# Reading an antibody interface on a Providencia fimbrial operon regulator

The target is a fimbrial operon regulator from Providencia, or possibly one domain of it. The modelled site combines helices and loops from near the start of the chain and from its last third.

Target sequence: MKMANDNNINENSVVMRTAKYLRLSRVEKSLTGTDLGKLLNLSQQQISRYENGQSAISINSLEAYLKVLGKNWMDYFDSVILGNEN

The binder is an antibody Fv, which starts as: VH: QVQLQQSGPRLVRPSQTLSLTCAISGDSISGIFTIWSWIRQSPSRGLEWLGRTYYVEGWRNDYAVSVKSRITVNPDTSRNQFTLQLNSVTPEDTALYYCARFAYDIESEEREFHVYWGQGTLVTVSS VL: QSALTQPASVSGSPGQSITISCTGTSSDFKADTLVNWYQQHPDKAPKVLLRETSYRASGVSSRFSGSKSGNTASLTISGLQAEDQADYHCSSQAKNKELVFGGGTKLTVL

This is the structural model for those sequences.
């Protein structure tokens, strides 16, 4: 068990919140990571890295992701940046 | 490097409109995932968020309920600045006013959230 | 009263650890709500110390750490130094998307 934790790396970062949002949005559309990879011209491995927060996503890639998932920038902004929860 | 330079009057009479300007250098006011806010500070209320403006498929504003009936925050893309107008001021609006830039960098794992503050403007509301 | 409650003051001696609490007093402050912490020296604008509850801003010493349990967030400063003497503010986004600040805590280093 790790005895130390770097508080600058956490599950609540924008990268992690984006990853969660993308995964949930893909699941909402009933797409597998492979299905989405085909639509975005990305490997399943790259989809997994984005959706687990292992890679930060570029703005251009995020826009393509959102478009395929039927989301707009305001949907993303409300969920990820503003934390629009009930 | 981003800088926020405030300007505006330091004395406003009761019932008048308080107007402040925040000029931005080193970044565009239309920056993606950037939120432009007004925050004030007084001994009795501490830090108090007033409102914000941001560009996401059009300009949007959110205002604190406590001032929502009196406040307007306007972006000015041609001058790369944003303004605060607070109508019908009373002595309780006396405070140190700050503009602030809240920026989210989704492309960098190390620098995901930055806050830049203007220098502050002490506004006194008095007869 | 602010929707986020902080103690008005806290004191400690150099080398000690201190903790500043930030407690939500309404339904607006949930277990998964993120909290930011700001340090403010006299006559200066606030500067972000911790973002998203426990994530240190760039350049912030590892002596500063944050956590949250239920509706109470905590800022811990270990190895207290004279320059840590300042005001400390928590903030959070309420359900109605308003940014809310705690009342602030004055830290005195004795």
């Amino acid at each position: 068990m790790k005895m130390a934790n770097d508080n600058n790396i956490n599950e609540n970062s924008v990268v992690m919140r984006t990853a969660k949002y993308l995964r949930l949005s893909r699941v909402e559309k009933s797409l597998t990571g492979t299905d989405l990879g085909k639509l975005l011209n990305l490997s399943q491995q790259q989809i997994s890295r984005y959706e687990n927060g292992q890679s930060a996503i570029s703005i251009n890639s995020l826009e393509a992701y959102l478009k395929v998932l039927g989301k707009n920038w305001m949907d993303y902004f409300d969920s990820v940046i503003l934390g629009n929860e009930n | 490097q981003v800088q926020l330079q405030q300007s505006g009057p330091r004395l406003v009479r009761p019932s008048q409109t308080l107007s402040l300007t925040c000029a931005i250098s080193g970044d565009s006011i239309s920056g993606i995932f950037t939120i432009w806010s007004w925050i004030r500070q007084s001994p009795s209320r501490g830090l108090e968020w007033l409102g914000r403006t941001y560009y996401v498929e059009g300009w949007r504003n959110d205002y604190a309920v406590s001032v929502k009936s009196r406040i307007t925050v306007n972006p000015d893309t041609s001058r790369n600045q944003f303004t605060l107008q607070l109508n019908s001021v009373t002595p309780e609006d006396t405070a140190l006013y700050y503009c602030a830039r809240f920026a989210y960098d989704i492309e960098s794992e190390e620098r995901e959230f930055h806050v830049y503050w203007g220098q502050g403007t002490l506004v006194t509301v008095s007869s | 009263q602010s929707a986020l409650t902080q103690p008005a003051s806290v004191s400690g001696s150099p080398g000690q650890s201190i903790t500043i609490s930030c407690t939500g007093t309404s339904s607006d402050f949930k277990a998964d709500t993120l909290v930011n912490w700001y340090q403010q020296h006299p006559d200066k604008a606030p500067k972000v110390l911790l973002r998203e509850t426990s994530y240190r801003a760039s350049g912030v010493s590892s002596r500063f750490s944050g956590s949250k349990s239920g509706n109470t967030a905590s800022l811990t400063i270990s190895g207290l130094q004279a320059e840590d003497q300042a005001d400390y503010h928590c903030s959070s986004q309420a359900k109605n998307k308003e940014l809310v600040f705690g009342g602030g805590t004055k830290l005195t280093v004795l």

Nothing here is measured in a lab: all structures and effects are computational predictions. Numbering is sequential along each chain. Binder residues are marked heavy or light, and each mutant is compared with the reference, the best design up to that point.

## 1. Light Q93I

Light Q93, in CDR-L3, touches target L82 and hydrogen-bonds to its backbone. What does isoleucine do here?

The mutant scores above the start and becomes the reference. Isoleucine loses the hydrogen bond but keeps the contact, and plausibly suits a leucine neighbour better. The binder also moves, bringing light L34 against target N84, E85 and N86.

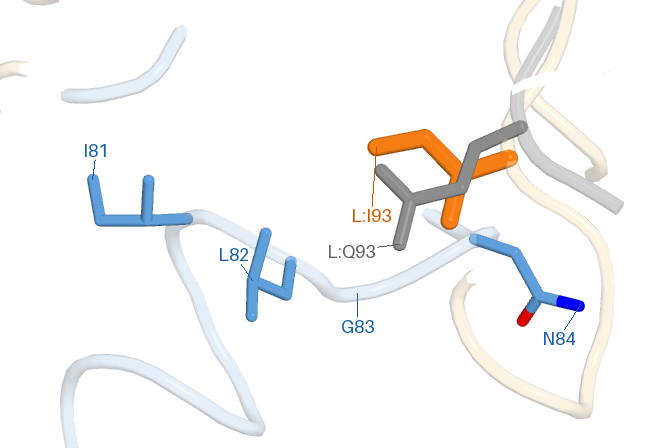
Light Q93I is shown with the old side chain gray, the new one orange, and target I81, L82, G83 and N84 blue. Dashes in these pictures mark polar contacts in a single prediction; the text counts only contacts that most of the models share.

## 2. Light K30G

Light K30, in CDR-L1, has no consistent partner on the target. Does removing its side chain matter?

The mutation is predicted to be neutral and is not kept. Glycine makes no lasting contact either, so there is probably little to lose in this pose.

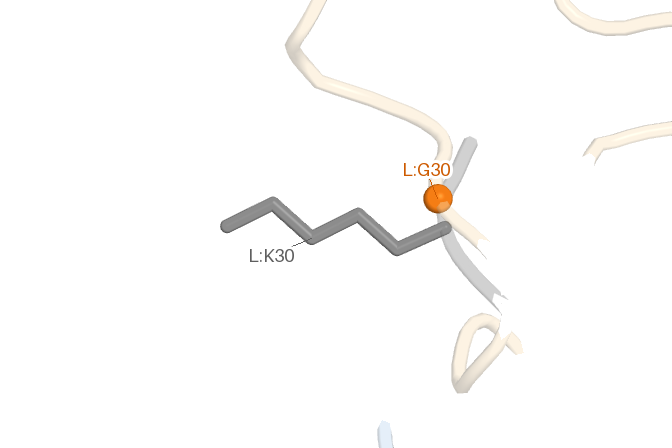
Light K30G is shown with no target residue near enough to draw.

## 3. Light D32L and light Y55D

Light D32, in CDR-L1, lies near the like-charged target E85 and shares a backbone hydrogen bond with N86. Light Y55, in CDR-L2, grazes target N10, E11 and S13. What follows when one loop loses an acid and the other gains one?

The pair is predicted to be beneficial, and both mutations join the reference. The leucine has no regular contact, the new aspartate forms a salt bridge with target K2, and the repositioned binder lets heavy R111 hydrogen-bond to the backbone of target I57. Less repulsion and new attraction may both help, but their shares cannot be separated.

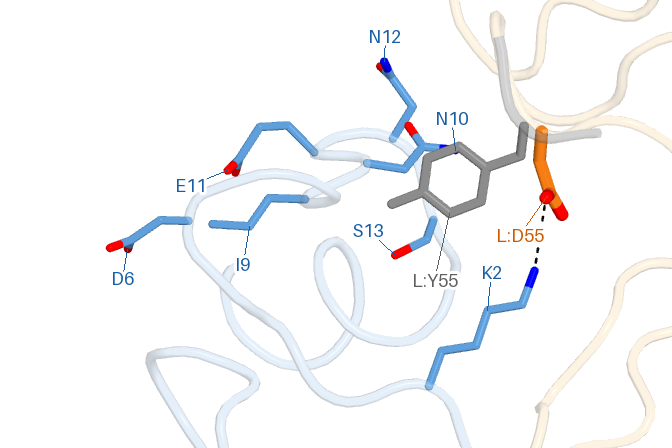
Light Y55D is shown with target K2, D6 and I9 through S13.

## 4. Heavy E57N

Heavy E57, in CDR-H2, rests against target W73. How does a shorter, uncharged asparagine compare?

It scores below the reference, so glutamate stays. Asparagine makes no stable contact, perhaps because it cannot reach the tryptophan ring.

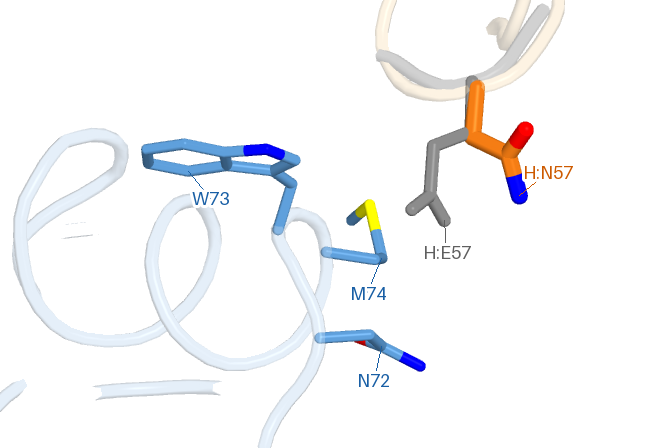
Heavy E57N is shown with target N72, W73 and M74.

## 5. Heavy R52Q

Heavy R52, in CDR-H2, touches target L82. What happens when glutamine removes its charge?

The predicted effect is neutral, and the reference stands. Glutamine only brushes the leucine, suggesting that neither close contact nor positive charge is essential here.

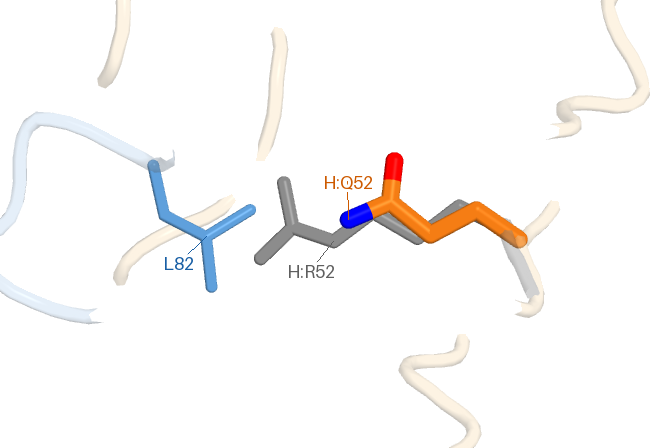
Heavy R52Q is shown with target L82.

## 6. Heavy R52E

Glutamate resembles glutamine but is negative. How does it fare in place of heavy R52, beside target L82?

This mutant scores far below the reference and is dropped. Its placement on the target is too uncertain for contacts to explain why. Since glutamine is tolerated, the negative charge is the likely problem.

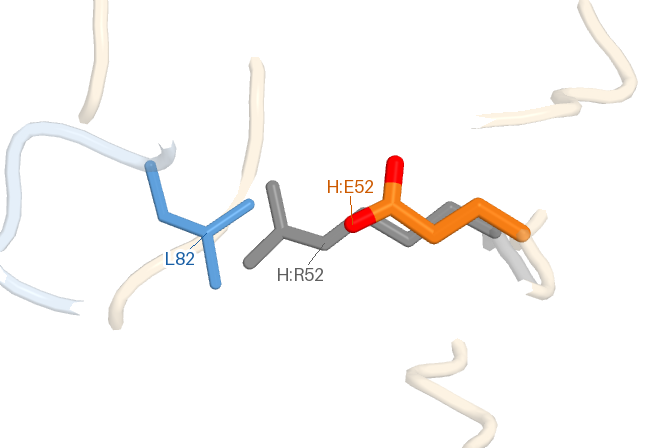
Heavy R52E is shown with target L82.

## 7. Light K97Y

Light K97, in CDR-L3, lies against target N84. What does an aromatic replacement do?

It is expected to reduce affinity, so lysine remains. Tyrosine keeps the contact and adds a hydrogen bond to target N84, which does not explain the decline. It may matter that tyrosine cannot form the salt bridge lysine makes with target D78 in the starting design.

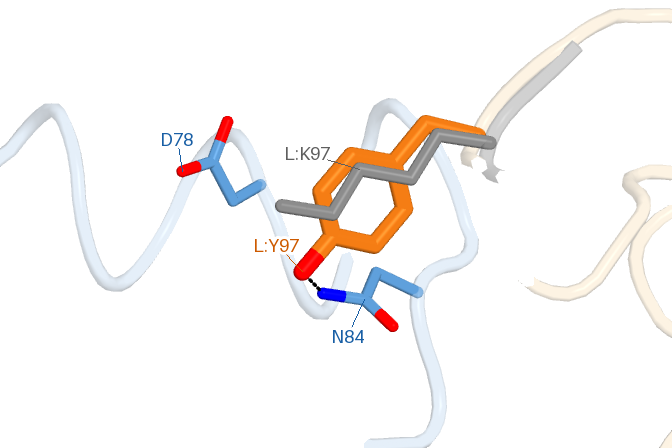
Light K97Y is shown with target D78 and N84.

## 8. Heavy R60G and heavy E107D

Heavy R60, in CDR-H2, touches target M74, while heavy E107, in CDR-H3, touches target I59. What comes of shortening both?

The combination is predicted to be deleterious and is set aside. Aspartate still reaches its partner, but glycine does not. The binder resettles, and heavy Y54 and V56 leave target F77. Disturbed hydrophobic packing is a plausible cause, though neither mutation can be singled out.

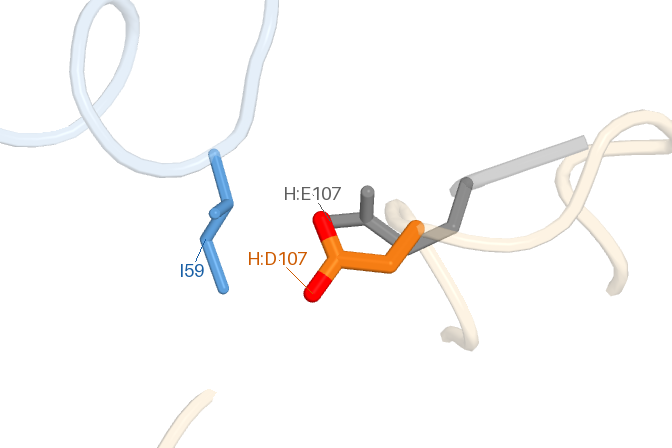
Heavy E107D is shown with target I59.

## 9. Heavy T34A

Heavy T34, in CDR-H1, makes no regular target contact. Does alanine change anything?

The mutant scores level with the reference and is not adopted. Alanine also stays clear of the target, and the few changes in CDR-H3 contacts appear to matter little overall.

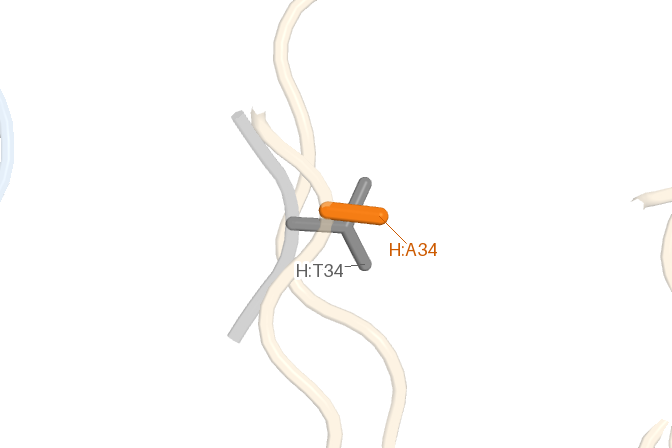
Heavy T34A is shown with no target residue in drawing range.

## 10. Light T53V

Light T53, in CDR-L2, sits against target N12. What is the effect of exchanging its hydroxyl for a methyl?

The mutation is expected to enhance affinity and enters the reference. Valine touches the same asparagine, while heavy E107 loses contact with target I59. The contacts offer no clear explanation, though the hydroxyl seems unnecessary.

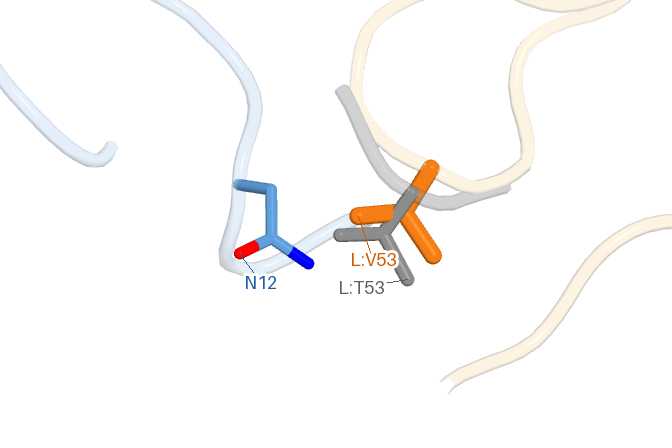
Light T53V is shown with target N12.

## 11. Light V53Q and light I93V

Light V53 touches target N12, and light I93 touches target L82. What if the first becomes longer and polar while the second shrinks?

Together they score below the reference, and neither is kept. Glutamine maintains its contact, whereas the new valine only skims the leucine. This mutant alone cannot tell us which mutation is responsible.

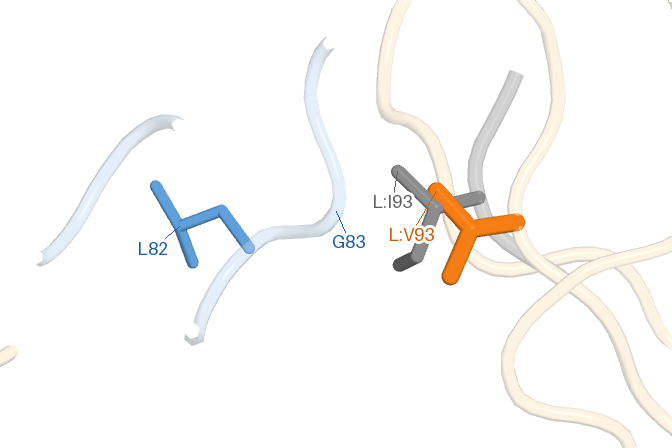
Light I93V is shown with target L82 and G83.

## 12. Heavy R60S

Heavy R60 lies along target M74. How does a small, polar serine behave in its place?

It is predicted to be strongly deleterious, so arginine stays. Serine loses the contact and the binder reorients, with heavy V56 leaving target M74 and F77, and heavy Y54 also leaving F77. The resemblance to the mutant carrying heavy R60G suggests that arginine's long side chain helps seat CDR-H2 on this patch.

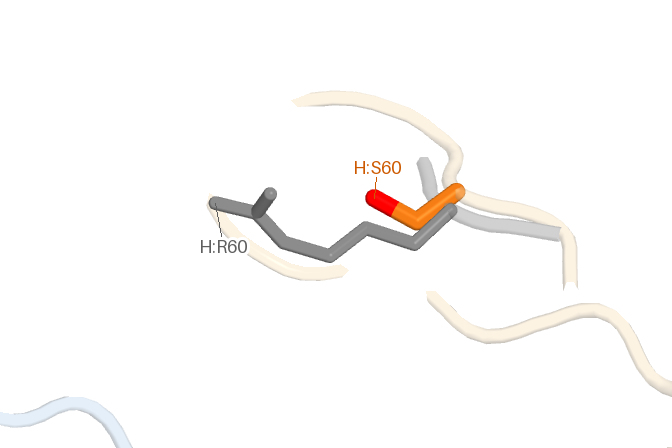
Heavy R60S is shown with the old binder overlaid on the mutant's pose and no target residue near enough to draw.

## 13. Light I93V

Light I93 contacts target L82. What does trimming it to valine do on its own?

The result is predicted to be neutral, and the reference keeps isoleucine. Valine has only glancing contact with target L82, G83 and N84, but heavy I35 and Y54 now reach that leucine and may compensate. The decline in mutant 11 therefore probably comes from light V53Q, alone or through the combination.

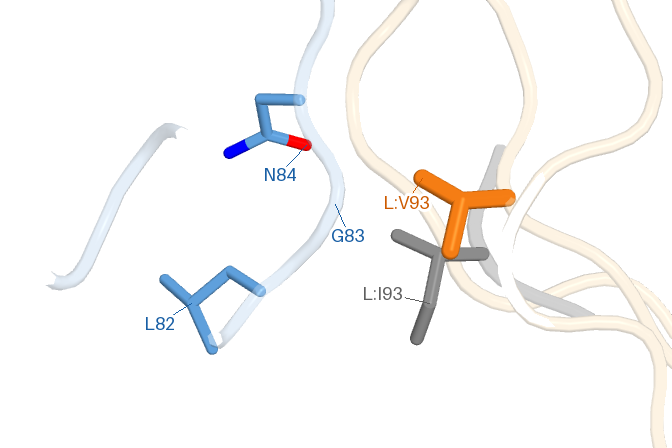
Light I93V is shown with target L82, G83 and N84.

## 14. Light E52K

Light E52, in CDR-L2, forms a salt bridge with target R17 and a hydrogen bond to the backbone of V14. It also touches target N12 and S13, and its own backbone bonds to N10. What does reversing its charge do?

The mutation is expected to reduce affinity sharply and is rejected. Lysine keeps the links to target N10, N12 and S13 but loses those to V14 and R17. Heavy Y104 also loses its hydrogen bond to target R17. A carboxylate likely suits this spot because it can both accept a backbone hydrogen bond and pair with arginine, which lysine's amine cannot.

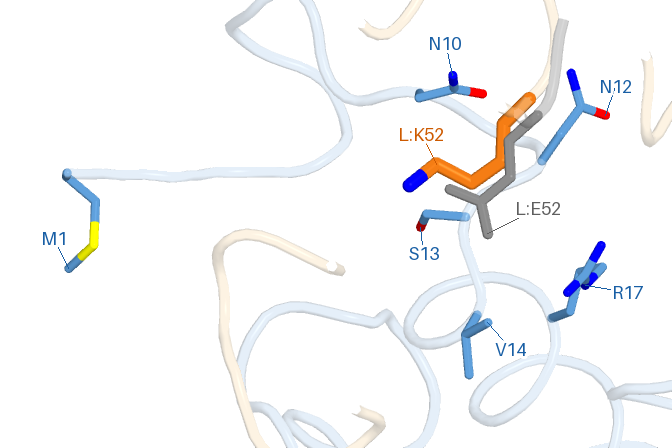
Light E52K is shown with target M1, N10, N12, S13, V14 and R17.

## 15. Heavy R111K and light V53Y

Heavy R111, in CDR-H3, touches target V14 and V15 and hydrogen-bonds to the backbone of I57. Light V53 touches target N12. How do lysine and tyrosine fare together?

They score far below the reference and are discarded. Lysine contacts target V15 and A56 without the hydrogen bond, while tyrosine contacts target N10 and N12. The lost bond, the added bulk or both could be responsible.

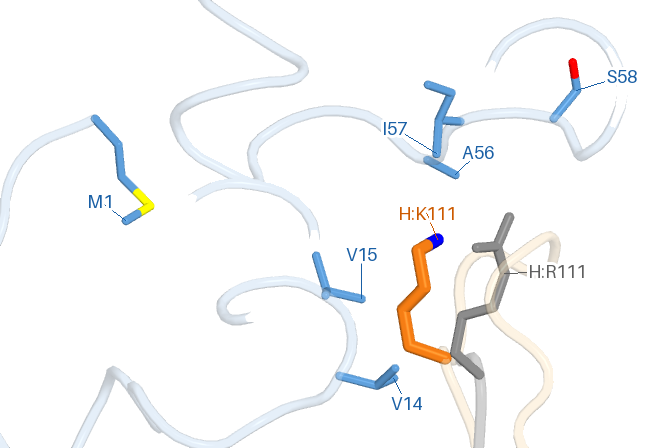
Heavy R111K is shown with target M1, V14, V15, A56, I57 and S58.

## 16. Heavy Y104E

Heavy Y104, in CDR-H3, nestles against target V14 and I81 and hydrogen-bonds to R17. What happens with an acid here?

The mutation is predicted to be highly deleterious, so tyrosine remains. Glutamate forms a salt bridge with target R17 and still touches I81, but loses V14. Heavy R111 also loses its bond to target I57. A charge pair apparently cannot replace a ring among these nonpolar side chains.

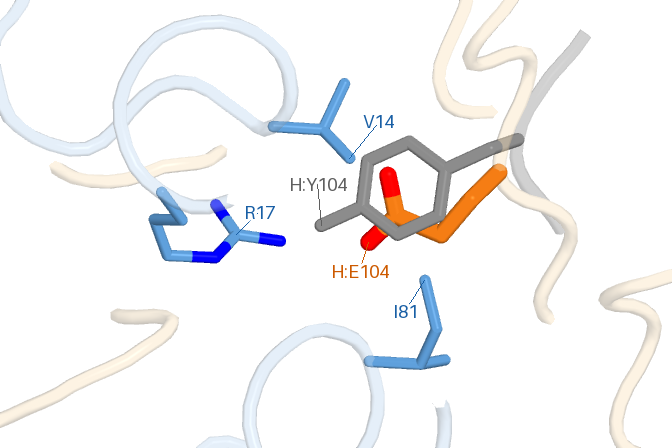
Heavy Y104E is shown with target V14, R17 and I81.

## 17. Heavy F33Y

Heavy F33, in CDR-H1, sits among target I59, W73, Y76 and F77. What does adding a hydroxyl to its ring do?

The mutant scores below the reference and is not retained. Tyrosine touches the same residues, so the cost may lie in burying a polar group in a hydrophobic pocket.

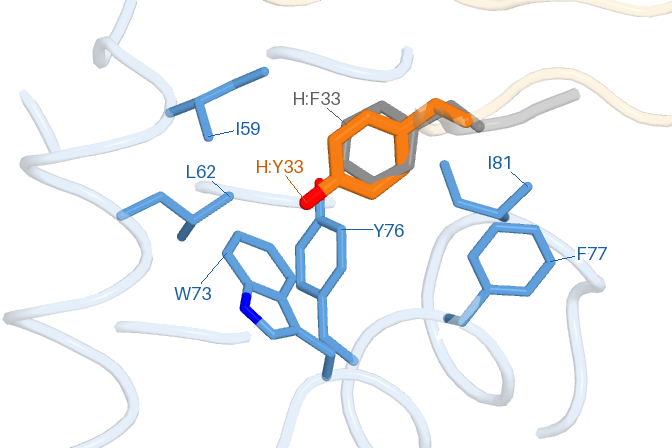
Heavy F33Y is shown with target I59, L62, W73, Y76, F77 and I81.

## 18. Light A31H and light K95R

Light A31, in CDR-L1, hydrogen-bonds through its backbone to target E85. Light K95, in CDR-L3, grazes target N84 and E85. Do larger side chains make a difference?

The pair is predicted to be neutral, leaving the reference unchanged. Histidine just brushes target E85 and arginine finds no consistent partner, suggesting that these contacts with the target's tail contribute little.

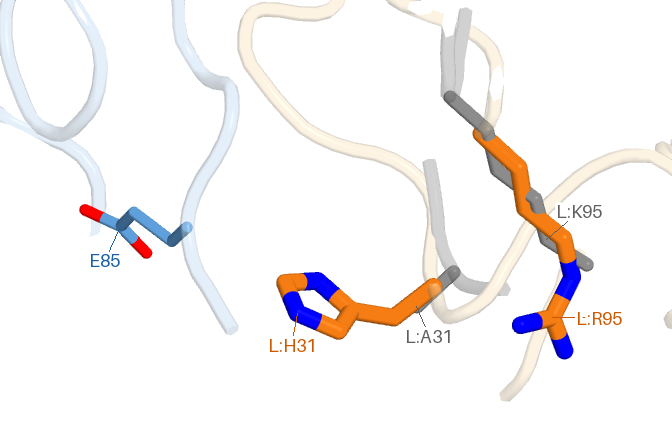
Light A31H and light K95R are shown with target E85.

## What this target wants from a binder

The best design is mutant 10, which carries light D32L, T53V, Y55D and Q93I. It scores far above the start, and its interface is predicted with confidence.

Its sequence is: VH: QVQLQQSGPRLVRPSQTLSLTCAISGDSISGIFTIWSWIRQSPSRGLEWLGRTYYVEGWRNDYAVSVKSRITVNPDTSRNQFTLQLNSVTPEDTALYYCARFAYDIESEEREFHVYWGQGTLVTVSS VL: QSALTQPASVSGSPGQSITISCTGTSSDFKALTLVNWYQQHPDKAPKVLLREVSDRASGVSSRFSGSKSGNTASLTISGLQAEDQADYHCSSIAKNKELVFGGGTKLTVL

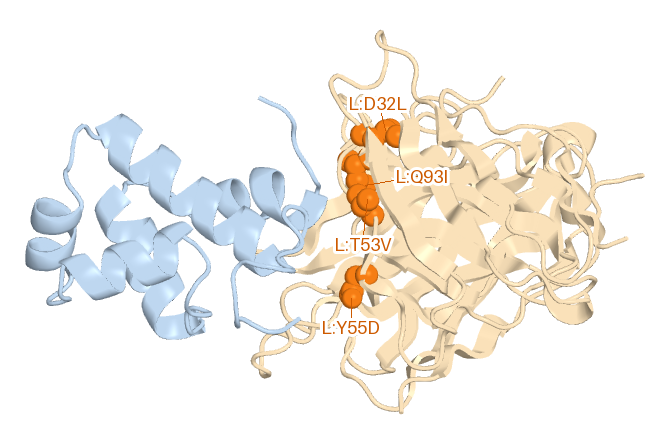
The final complex is shown with the target pale blue, the binder pale orange and side chains that differ from the start as orange spheres.

The predictions favor close packing over target I59, W73, M74, Y76 and F77. Phenylalanine suits heavy 33, with heavy I35, Y54 and V56 covering the same patch and the long side chains of heavy E57 and R60 alongside. Around target V14 and R17, they favor an acid at light 52 and tyrosine at heavy 104. Heavy R111 links this region to the backbone of target I57, although its role is never tested alone.

Elsewhere, they favor a branched nonpolar residue at light 93 near target L82 and valine at light 53. Leucine at light 32 and aspartate at light 55 are favored as a pair, which removes an acid near target E85 and places one beside K2.

The predictions argue against an acid at heavy 52 or 104, a positive charge at light 52, shorter side chains at heavy 57 or 60, and tyrosine at heavy 33 or light 97. A new hydrogen bond or salt bridge does not by itself raise predicted affinity, so weigh it against what the old side chain supplies.